# Shaping a minibinder against OppF

An aspartate caps a run of hydrophobic residues along one strand of our target, OppF, the oligopeptide transport ATP-binding protein from Actinomycetota. The sequence shown may be just one domain of it.

Target: MFQDPATSFNPRLTIAECVAEPLIVHGRARSPQDARGRVDELLEAVQLPKAFGDRYPHELSGGQRQRASLARGLALEPSLLVADEPTSALDVSVQARVLELFAELQRELGFAALFISHDLAVVDLLADRIAVLYRGELVEEGTGAQVLGDPQHPYTQRLLASLPVPDPAEQAERRARLHALRAAERPAG

Starting binder: GEKPRLFSIDGKLFEMDEEEYELLEKVRKKRKKGPTAFVFADEEELSEEEIRKIIKQVLKSALRQ

Computed backbone of the complex, before any changes:
Amino acid sequence: MFQDPATSFNPRLTIAECVAEPLIVHGRARSPQDARGRVDELLEAVQLPKAFGDRYPHELSGGQRQRASLARGLALEPSLLVADEPTSALDVSVQARVLELFAELQRELGFAALFISHDLAVVDLLADRIAVLYRGELVEEGTGAQVLGDPQHPYTQRLLASLPVPDPAEQAERRARLHALRAAERPAG
Amino acid sequence: GEKPRLFSIDGKLFEMDEEEYELLEKVRKKRKKGPTAFVFADEEELSEEEIRKIIKQVLKSALRQ
């Protein structure tokens, strides 16, 4: 039994075994060998070399483990992906690449996404809508512009006042890049 | 083109209950293109039960707008 879902790779299993787990548990494969073709596809989809399937979790960087976690999360083609602090341990350049991967995967696979994050600048770049929770309760919700530009709840106002002001040029560039990725989305099948 | 009734939390998969699935599908139909993405600013370490509550709250809120 895993102790912490956010860090849920079993360190005694290879990446391929970890990514195959959902397929085996849900009866889509009998063993990691049976699942390996699908695992290879998933690893390639998250831009990891297929050979990384033979590595253990500690042999991957934080960004590589995040990509592998995405591959596992997408193995059964879920309708909704929840990512808890997906970029919090990553530097800015790695964060940008992971977010671009999320956008590309959403375009390709069509899943809805729910990111849980403390970084409101990153949240504004990805989310159609922002929701603010305080002590487990939803205290504010709206578009990025509404929540970030005109916060109504005292907690939201304090949260925004305590954050560094994002560089407008960098934010505009990130938004334009993500917008271009989303605009390339193909029609559903 | 199948869309299984599953959601993933940090790589762990769960079956959607009927309410979660109906809410998600209503939100997806209300939007013209692409999947819906919602983001929370929150404190650390939410349980599955807490995340399910948040999902339902956010989806219900999205339908009101």
């Amino acid at each position: 039994m895993f102790q912490d879902p956010a860090t849920s790779f079993n360190p005694r299993l290879t990446i391929a075994e970890c990514v195959a787990e959902p397929l085996i548990v849900h009866g889509r494969a009998r063993s990691p060998q049976d699942a390996r073709g699908r695992v290879d596809e998933l690893l390639e989809a998250v831009q990891l070399p297929k050979a990384f399937g033979d590595r253990y979790p500690h042999e991957l960087s934080g960004g590589q483990r995040q990509r592998a976690s995405l591959a596992r999360g997408l193995a059964l083609e879920p309708s909704l992906l929840v990512a808890d602090e997906p970029t919090s341990a990553l530097d800015v350049s790695v964060q940008a690449r992971v977010l671009e991967l999320f956008a590309e995967l959403q375009r390709e696979l069509g899943f809805a996404a729910l990111f849980i994050s403390h970084d409101l600048a990153v949240v504004d770049l990805l989310a159609d809508r922002i929701a603010v929770l305080y002590r487990g309760e939803l205290v504010e919700e709206g578009t990025g512009a509404q929540v970030l530009g005109d916060p109504q709840h005292p907690y939201t106002q304090r949260l925004l006042a305590s954050l560094p002001v994002p560089d407008p040029a960098e934010q505009a560039e990130r938004r334009a890049r993500l917008h271009a990725l989303r605009a390339a989305e193909r029609p559903a099948g | 083109g199948e869309k299984p009734r599953l959601f993933s939390i940090d790589g762990k998969l769960f079956e959607m209950d009927e309410e979660e699935y109906e809410l998600l599908e209503k939100v997806r139909k209300k939007r013209k293109k692409g999947p819906t993405a919602f983001v929370f600013a929150d404190e650390e370490e939410l349980s599955e039960e807490e995340i399910r509550k948040i999902i339902k709250q956010v989806l219900k809120s999205a339908l009101r707008q």

All structures and outcomes here come from computation, and none has been checked by experiment.

The 65-residue binder starts with its first strand paired against target Leu80 and Val82, just short of that aspartate, Asp84. Every edit is to the binder, and each candidate is compared with the working design, the best one so far.

## F7I and I55V

Q: Binder Phe7, in the first strand, rests on target Leu80, while Ile55, in the second helix, covers Leu80 and Val82. What happens when both shrink?

A: The candidate is predicted to bind better and becomes the working design. Ile7 reaches both target residues, Val55 keeps only Leu80, and binder Ser8 gains target Leu81. Compact, branched side chains may fit this hydrophobic patch more closely, though neither edit is tested alone.

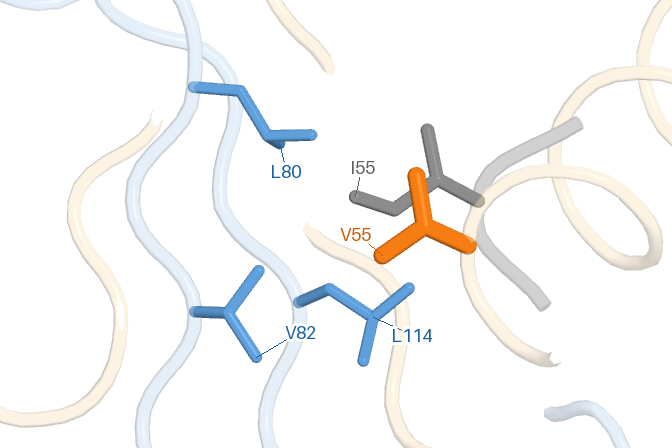
I55V near target Leu80, Val82 and Leu114, with the old side chain gray, the new one orange and target residues blue. Here and below, any dashes link polar atoms that lie close in one sampled model; only those that persist from model to model count as bonds in the text.

## D10E, L24P and A41M

Q: The binder's loop residue Asp10 hydrogen-bonds to the backbone of target Val82 and Asp84, despite sharing the latter's charge. Leu24, in the first helix, touches target Ser79, and the backbone of Ala41, in the third strand, bonds to target His118. How do these replacements fare?

A: They are predicted to weaken binding greatly and are dropped. The binder shifts: Glu10 only grazes Val82, Pro24 has no lasting contact, and Met41 meets target Ile116 and Leu133. Lost hydrogen bonds and a proline disturbing the helix are both plausible causes.

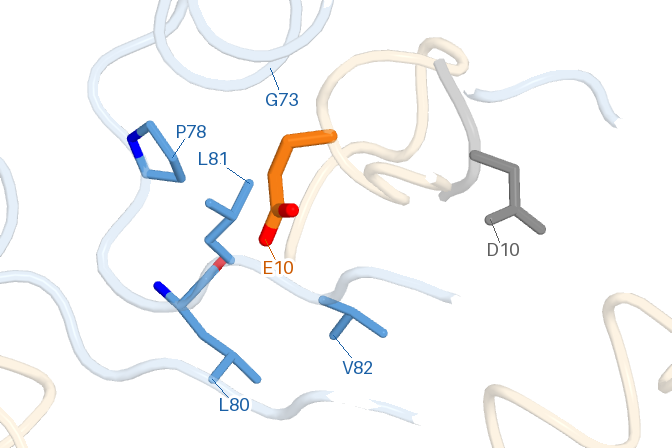
D10E near target Leu80, Leu81 and Val82, with the old binder overlaid on the new pose.

## K12W

Q: Binder Lys12, in the second strand, has no lasting target contact. What does tryptophan do here?

A: Predicted binding is about the same, so Lys12 stays. The ring lies against target Arg72, but binder Val39 and Ala41 lose their contacts with target Leu133 and His118, possibly offsetting any gain.

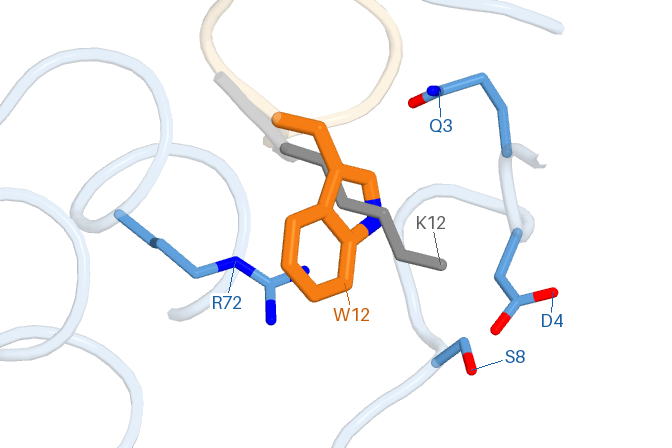
K12W beside target Gln3 and Arg72.

## F40L

Q: Binder Phe40, in the third strand, touches target His118, Val123, Ile130, Leu159 and Leu163. Can leucine stand in?

A: Predicted binding hardly changes, and the edit is set aside. Leu40 gives up His118 and Leu163, adds target Val132, and retains backbone pairing with target Ala131 and Leu133. This hydrophobic pocket apparently does not require a ring.

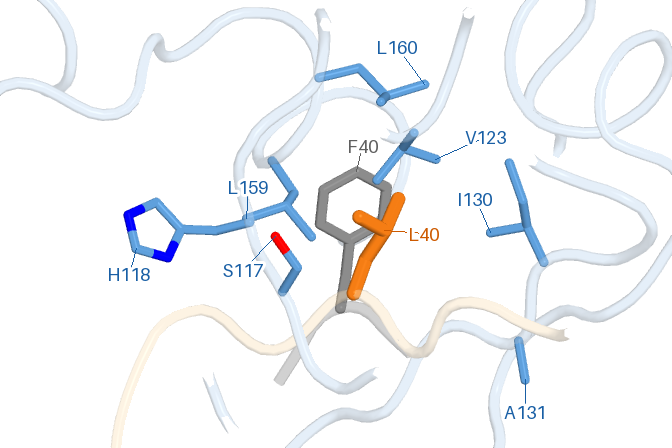
F40L among target His118, Val123, Ile130 and Leu159.

## L24D, F38G and Q65K

Q: Binder Leu24 touches target Ser79, and Phe38, in the third strand, nestles among target Phe115, Ser117, Val122, Val123 and Ala127. Terminal Gln65 leans on target Arg129 and hydrogen-bonds to Glu141. What follows from changing all three?

A: This candidate is predicted to bind worse and is dropped. Gly38 keeps its backbone pairing but leaves the pocket empty, while Asp24 and Lys65 merely brush the target. Lost hydrophobic burial is a likely cost, although the edits cannot be separated.

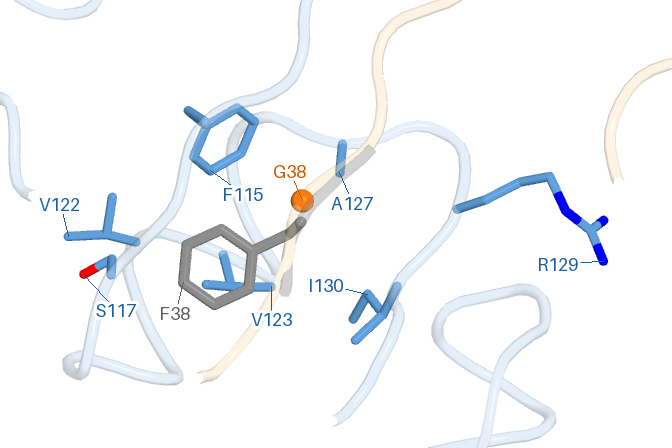
F38G near target Phe115, Val122, Val123 and Ala127.

## D42S

Q: Binder Asp42, in the loop after the third strand, contacts target Tyr134 and bonds to the backbone of Arg135. How does serine compare?

A: The prediction is essentially level, so the working design stands. Ser42 touches target Leu133 instead, and binder Phe40 loses its backbone bond to that residue. The aspartate's contacts seem replaceable.

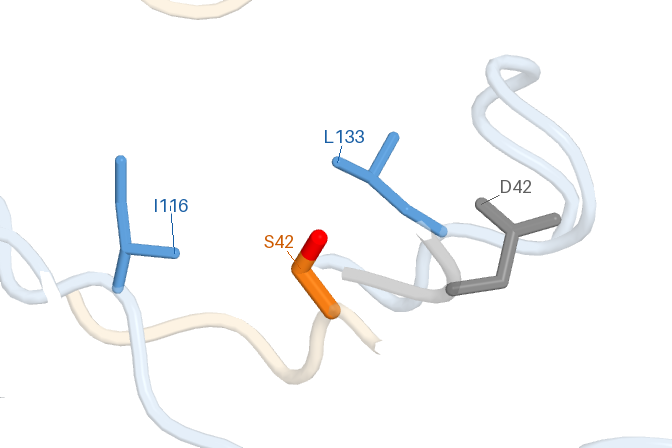
D42S near target Ile116 and Leu133, with the old binder overlaid on the new pose.

## S8Q, L13I and I51V

Q: Binder Ser8 sits against target Pro78 and Leu81, Leu13 in the second strand against Pro22 and Leu76, and Ile51 in the second helix against Val82 and Ile116. What does reshaping them do?

A: It is predicted to weaken binding, and none of the edits is kept. On the target, Gln8 trades Pro78 for Gly73, Ile13 trades Pro22 for His26, and Val51 no longer reaches Ile116. Binder Met16 also leaves target Leu80, so looser packing may be responsible.

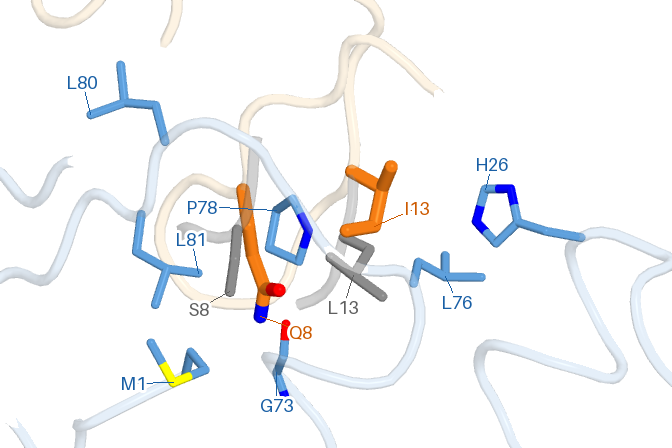
S8Q and L13I near target His26, Gly73, Leu76, Pro78 and Leu81.

## F40L, D42S and E43L

Q: Binder Phe40 fills the pocket by target Val123 and Leu159, Asp42 meets target Tyr134 and Arg135, and the loop residue Glu43 holds nothing steadily. What if two earlier edits return alongside E43L?

A: Together they are predicted to strengthen binding, and all three enter the working design. The pose shifts, with Leu40 now pairing with the backbone of target Phe115 and Ser117 and touching Ile116, Ala131 and Leu133. Ser42 also pairs with Ser117, while Leu43 covers target His118 and Leu159.

F40L and D42S each made little difference alone. A hydrophobic residue at 43 may favor the new strand alignment, but it could need the other edits to do so.

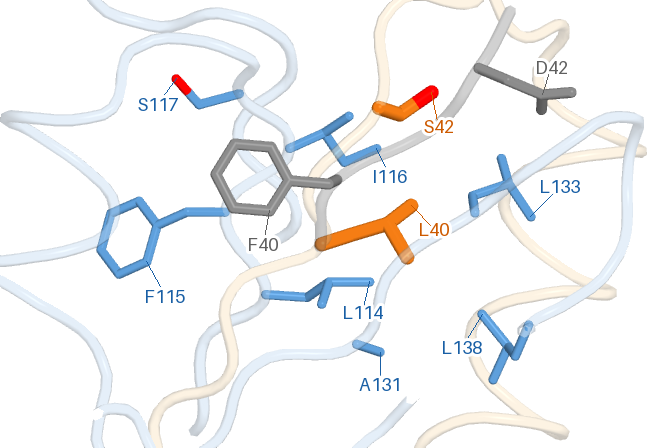
F40L and D42S near target Phe115, Ile116, Ser117 and Leu133, with the old binder overlaid on the new pose.

## L43Y

Q: Binder Leu43 lies on target His118 and Leu159. Does a ring change matters?

A: Tyrosine is predicted to bind about as well, so leucine remains. Tyr43 keeps both partners, suggesting that either side chain supplies enough nonpolar surface.

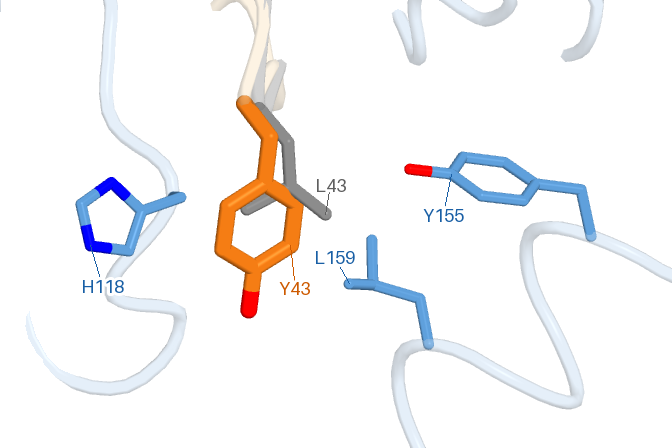
L43Y beside target His118, Tyr155 and Leu159.

## A37N

Q: Binder Ala37, in the third strand, only skims target Gln106, Phe115, Asp128 and their neighbors. What does an amide bring?

A: Predicted binding stays about level, and Ala37 is retained. Asn37 hydrogen-bonds to Gln106, touches Phe115, and pairs with the backbone of target Asp128 and Arg129. Such bonds may do little more than replace those made with water.

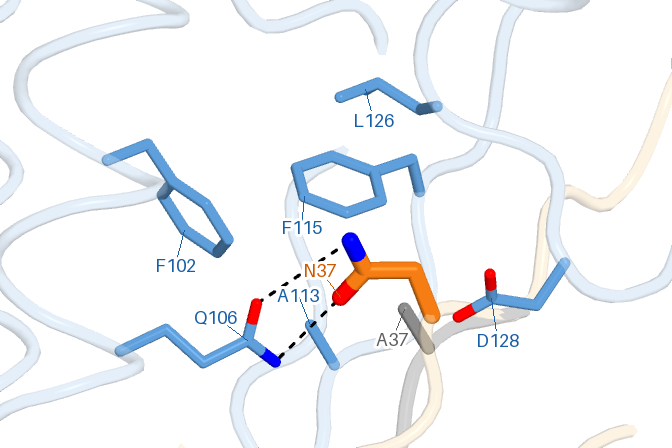
A37N near target Gln106, Phe115 and Asp128.

## I7E and V39I

Q: Binder Ile7 covers target Leu80 and Val82, while Val39, in the third strand, touches target Phe115, Val123 and Leu126. How do a new charge and an extra methyl group fare?

A: The pair is predicted to bind far worse and is discarded. Ile39 keeps similar contacts, exchanging Leu126 for target Ala127. Glu7 takes over the backbone pairing that binder Ser8 made, and binder Leu6 loses target Leu76, Pro78 and Ser79. The strand probably slips to keep the charge off the hydrophobic patch, though V39I may contribute.

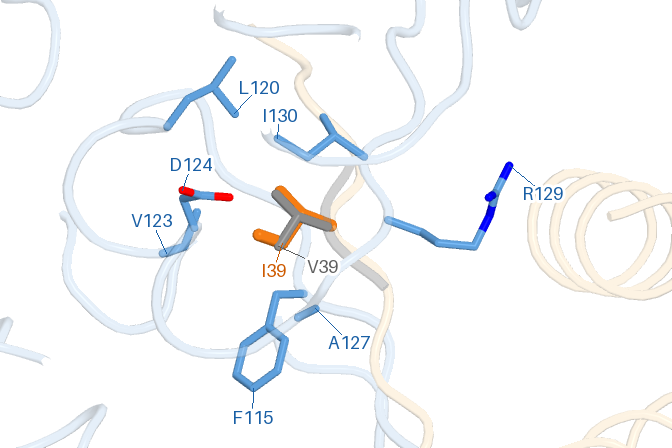
V39I near target Phe115, Val123 and Ala127.

## L6Y

Q: Binder Leu6, in the first strand, touches target Leu76 and Pro78 and pairs with the backbone of Ser79 and Leu80. What happens with tyrosine?

A: L6Y is predicted to strengthen binding and joins the working design. Tyr6 keeps Leu76 and Pro78 and extends to target His26, while binder Leu13 gains target Gly73. The broader ring probably covers this surface more fully, outweighing lost backbone bonds, including the one to Leu80.

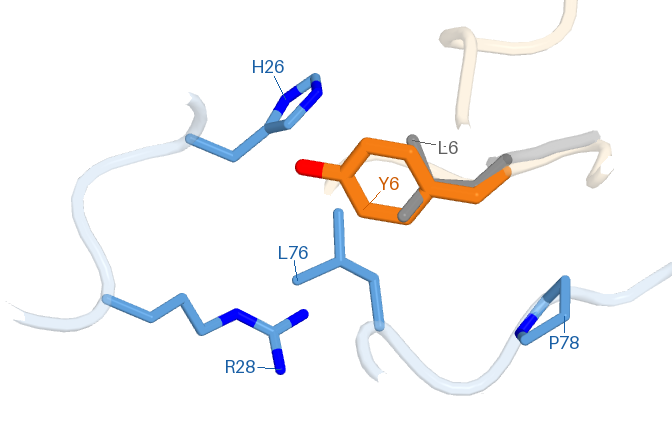
L6Y near target His26, Arg28, Leu76 and Pro78.

## R28Q and A41L

Q: Binder Arg28, in the first helix, bonds to the backbone of target Ser79 and Gly110. Ala41 now touches target Val132 and pairs with Ala131 and Leu133. What comes of shortening one and enlarging the other?

A: Little changes in predicted binding, and neither edit is adopted. Gln28 loses the hydrogen bonds, while Leu41 adds target His118 and Leu159. A loss and a gain may cancel, or both may be small.

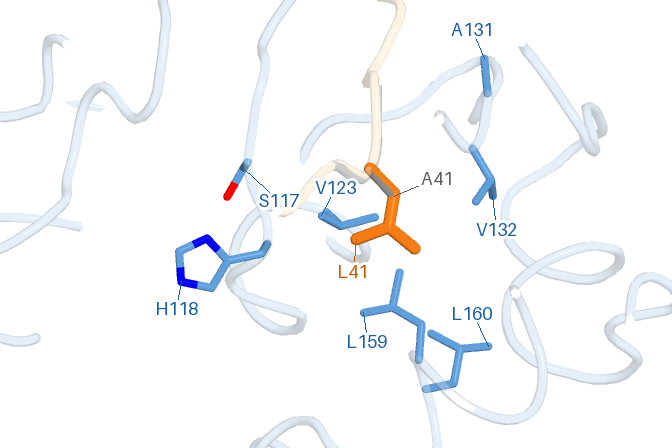
A41L among target His118, Val132 and Leu159.

## K33G, A37N and V58I

Q: The binder's loop residue Lys33 has no steady partner, Ala37 skims the area around target Gln106, and Val58, in the second helix, touches target Leu138. How does this combination do?

A: It is predicted to bind much like the working design, which stands. Gly33 stays free of the target, Asn37 bonds to Gln106 again, and Ile58 moves to target Ala131. Binder Thr36 loses its own bond to Gln106, so contacts seem mostly to be exchanged.

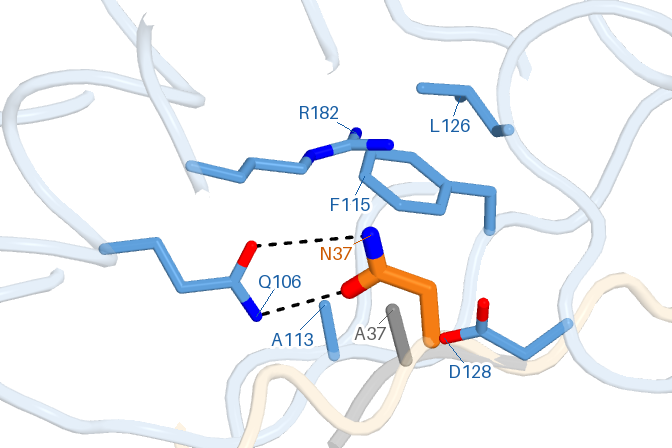
A37N near target Gln106, Phe115, Asp128 and Arg182.

## A62E

Q: Binder Ala62, in the second helix, makes no lasting target contact. What does a negative charge do?

A: Predicted binding is nearly unchanged, so alanine stays. Glu62 forms a salt bridge with target Arg129, but binder Phe38 loses contact with that arginine. A salt bridge often adds little when water competes for both charges.

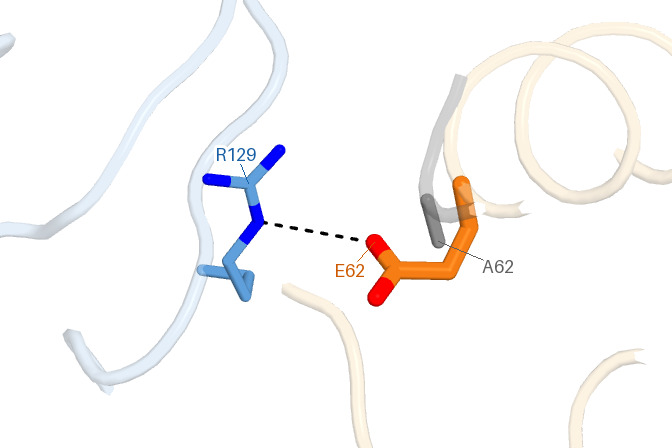
A62E beside target Arg129.

## A37N and S61N

Q: Binder Ala37 lightly contacts target Gln106 and Phe115, and Ser61, in the second helix, hydrogen-bonds to target Glu141. What if both become asparagine?

A: Neither is carried forward, as predicted binding is about the same. Asn37 bonds to Gln106 at the apparent expense of binder Thr36, and Asn61 preserves the bond to Glu141. Both seem to do jobs already being done.

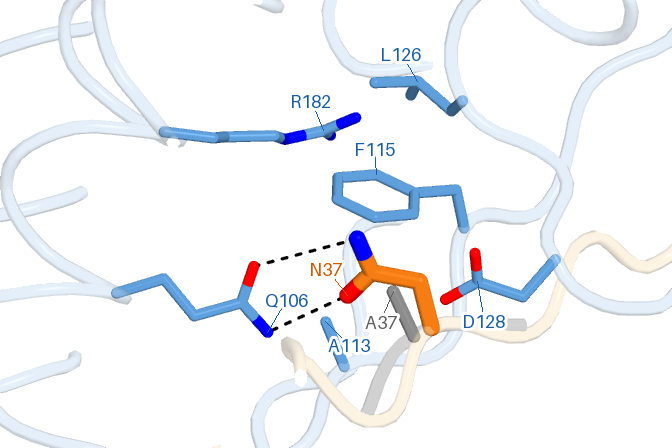
A37N with target Gln106, Phe115, Leu126 and Asp128.

## G34L

Q: Binder Gly34, in the loop before the third strand, has no steady contact with the target. Does adding a side chain matter?

A: Leucine is predicted to weaken binding, and Gly34 stays. Leu34 finds no partner either, and binder Ala41 loses target Val132. The contacts explain little here, but the loop may need a backbone shape that glycine adopts more easily.

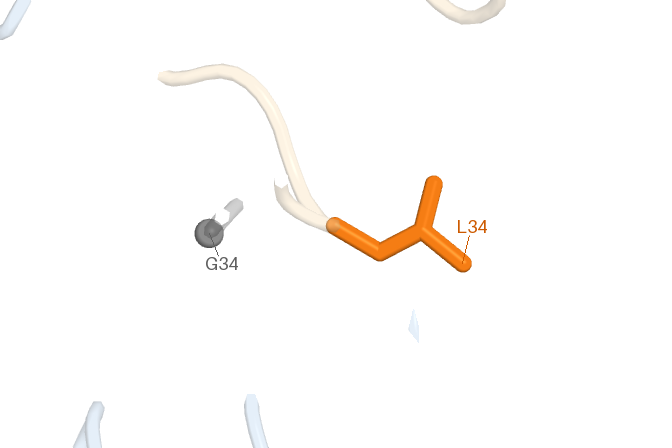
G34L with the old binder overlaid on the new pose and no target residue close enough to draw.

## The resulting design and what the predictions favor

The best design is the L6Y candidate, which also carries F7I, F40L, D42S, E43L and I55V. It is predicted to bind far better than the start, with a confidently modelled interface.

Final binder: GEKPRYISIDGKLFEMDEEEYELLEKVRKKRKKGPTAFVLASLEELSEEEIRKIVKQVLKSALRQ

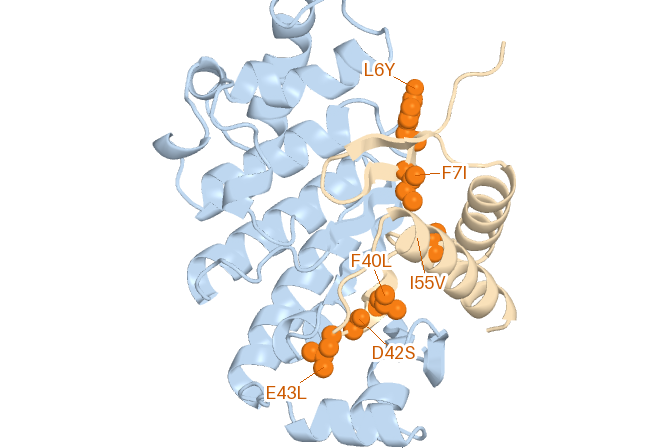
The final complex, with the target pale blue, the binder pale orange and side chains that differ from the start as orange spheres.

The predictions favor backbone pairing supported by hydrophobic side chains. The binder's first strand runs along target Ser79 to Val82, and its third pairs with both Ala113 to Ser117 and Arg129 to Leu133.

Around the first strand, they favor tyrosine at binder position 6 for target His26, Leu76 and Pro78, and branched hydrophobic residues at 7, 51 and 55 for the Leu80 and Val82 patch. Along the third, the favored design has phenylalanine at 38, valine at 39 by target Val123, leucine at 40 by Ile116 and Leu133, and serine at 42. Either leucine or tyrosine at 43 suits target His118 and Leu159.

Extra polar contacts from binder positions 37 and 62 bring no clear predicted gain. The clearest single edit to avoid is replacing Gly34 with leucine. A charge at 7, glutamate at 10, proline or aspartate at 24, glycine at 38, and the combination of S8Q, L13I and I51V also look unfavorable, though that evidence comes only from grouped edits.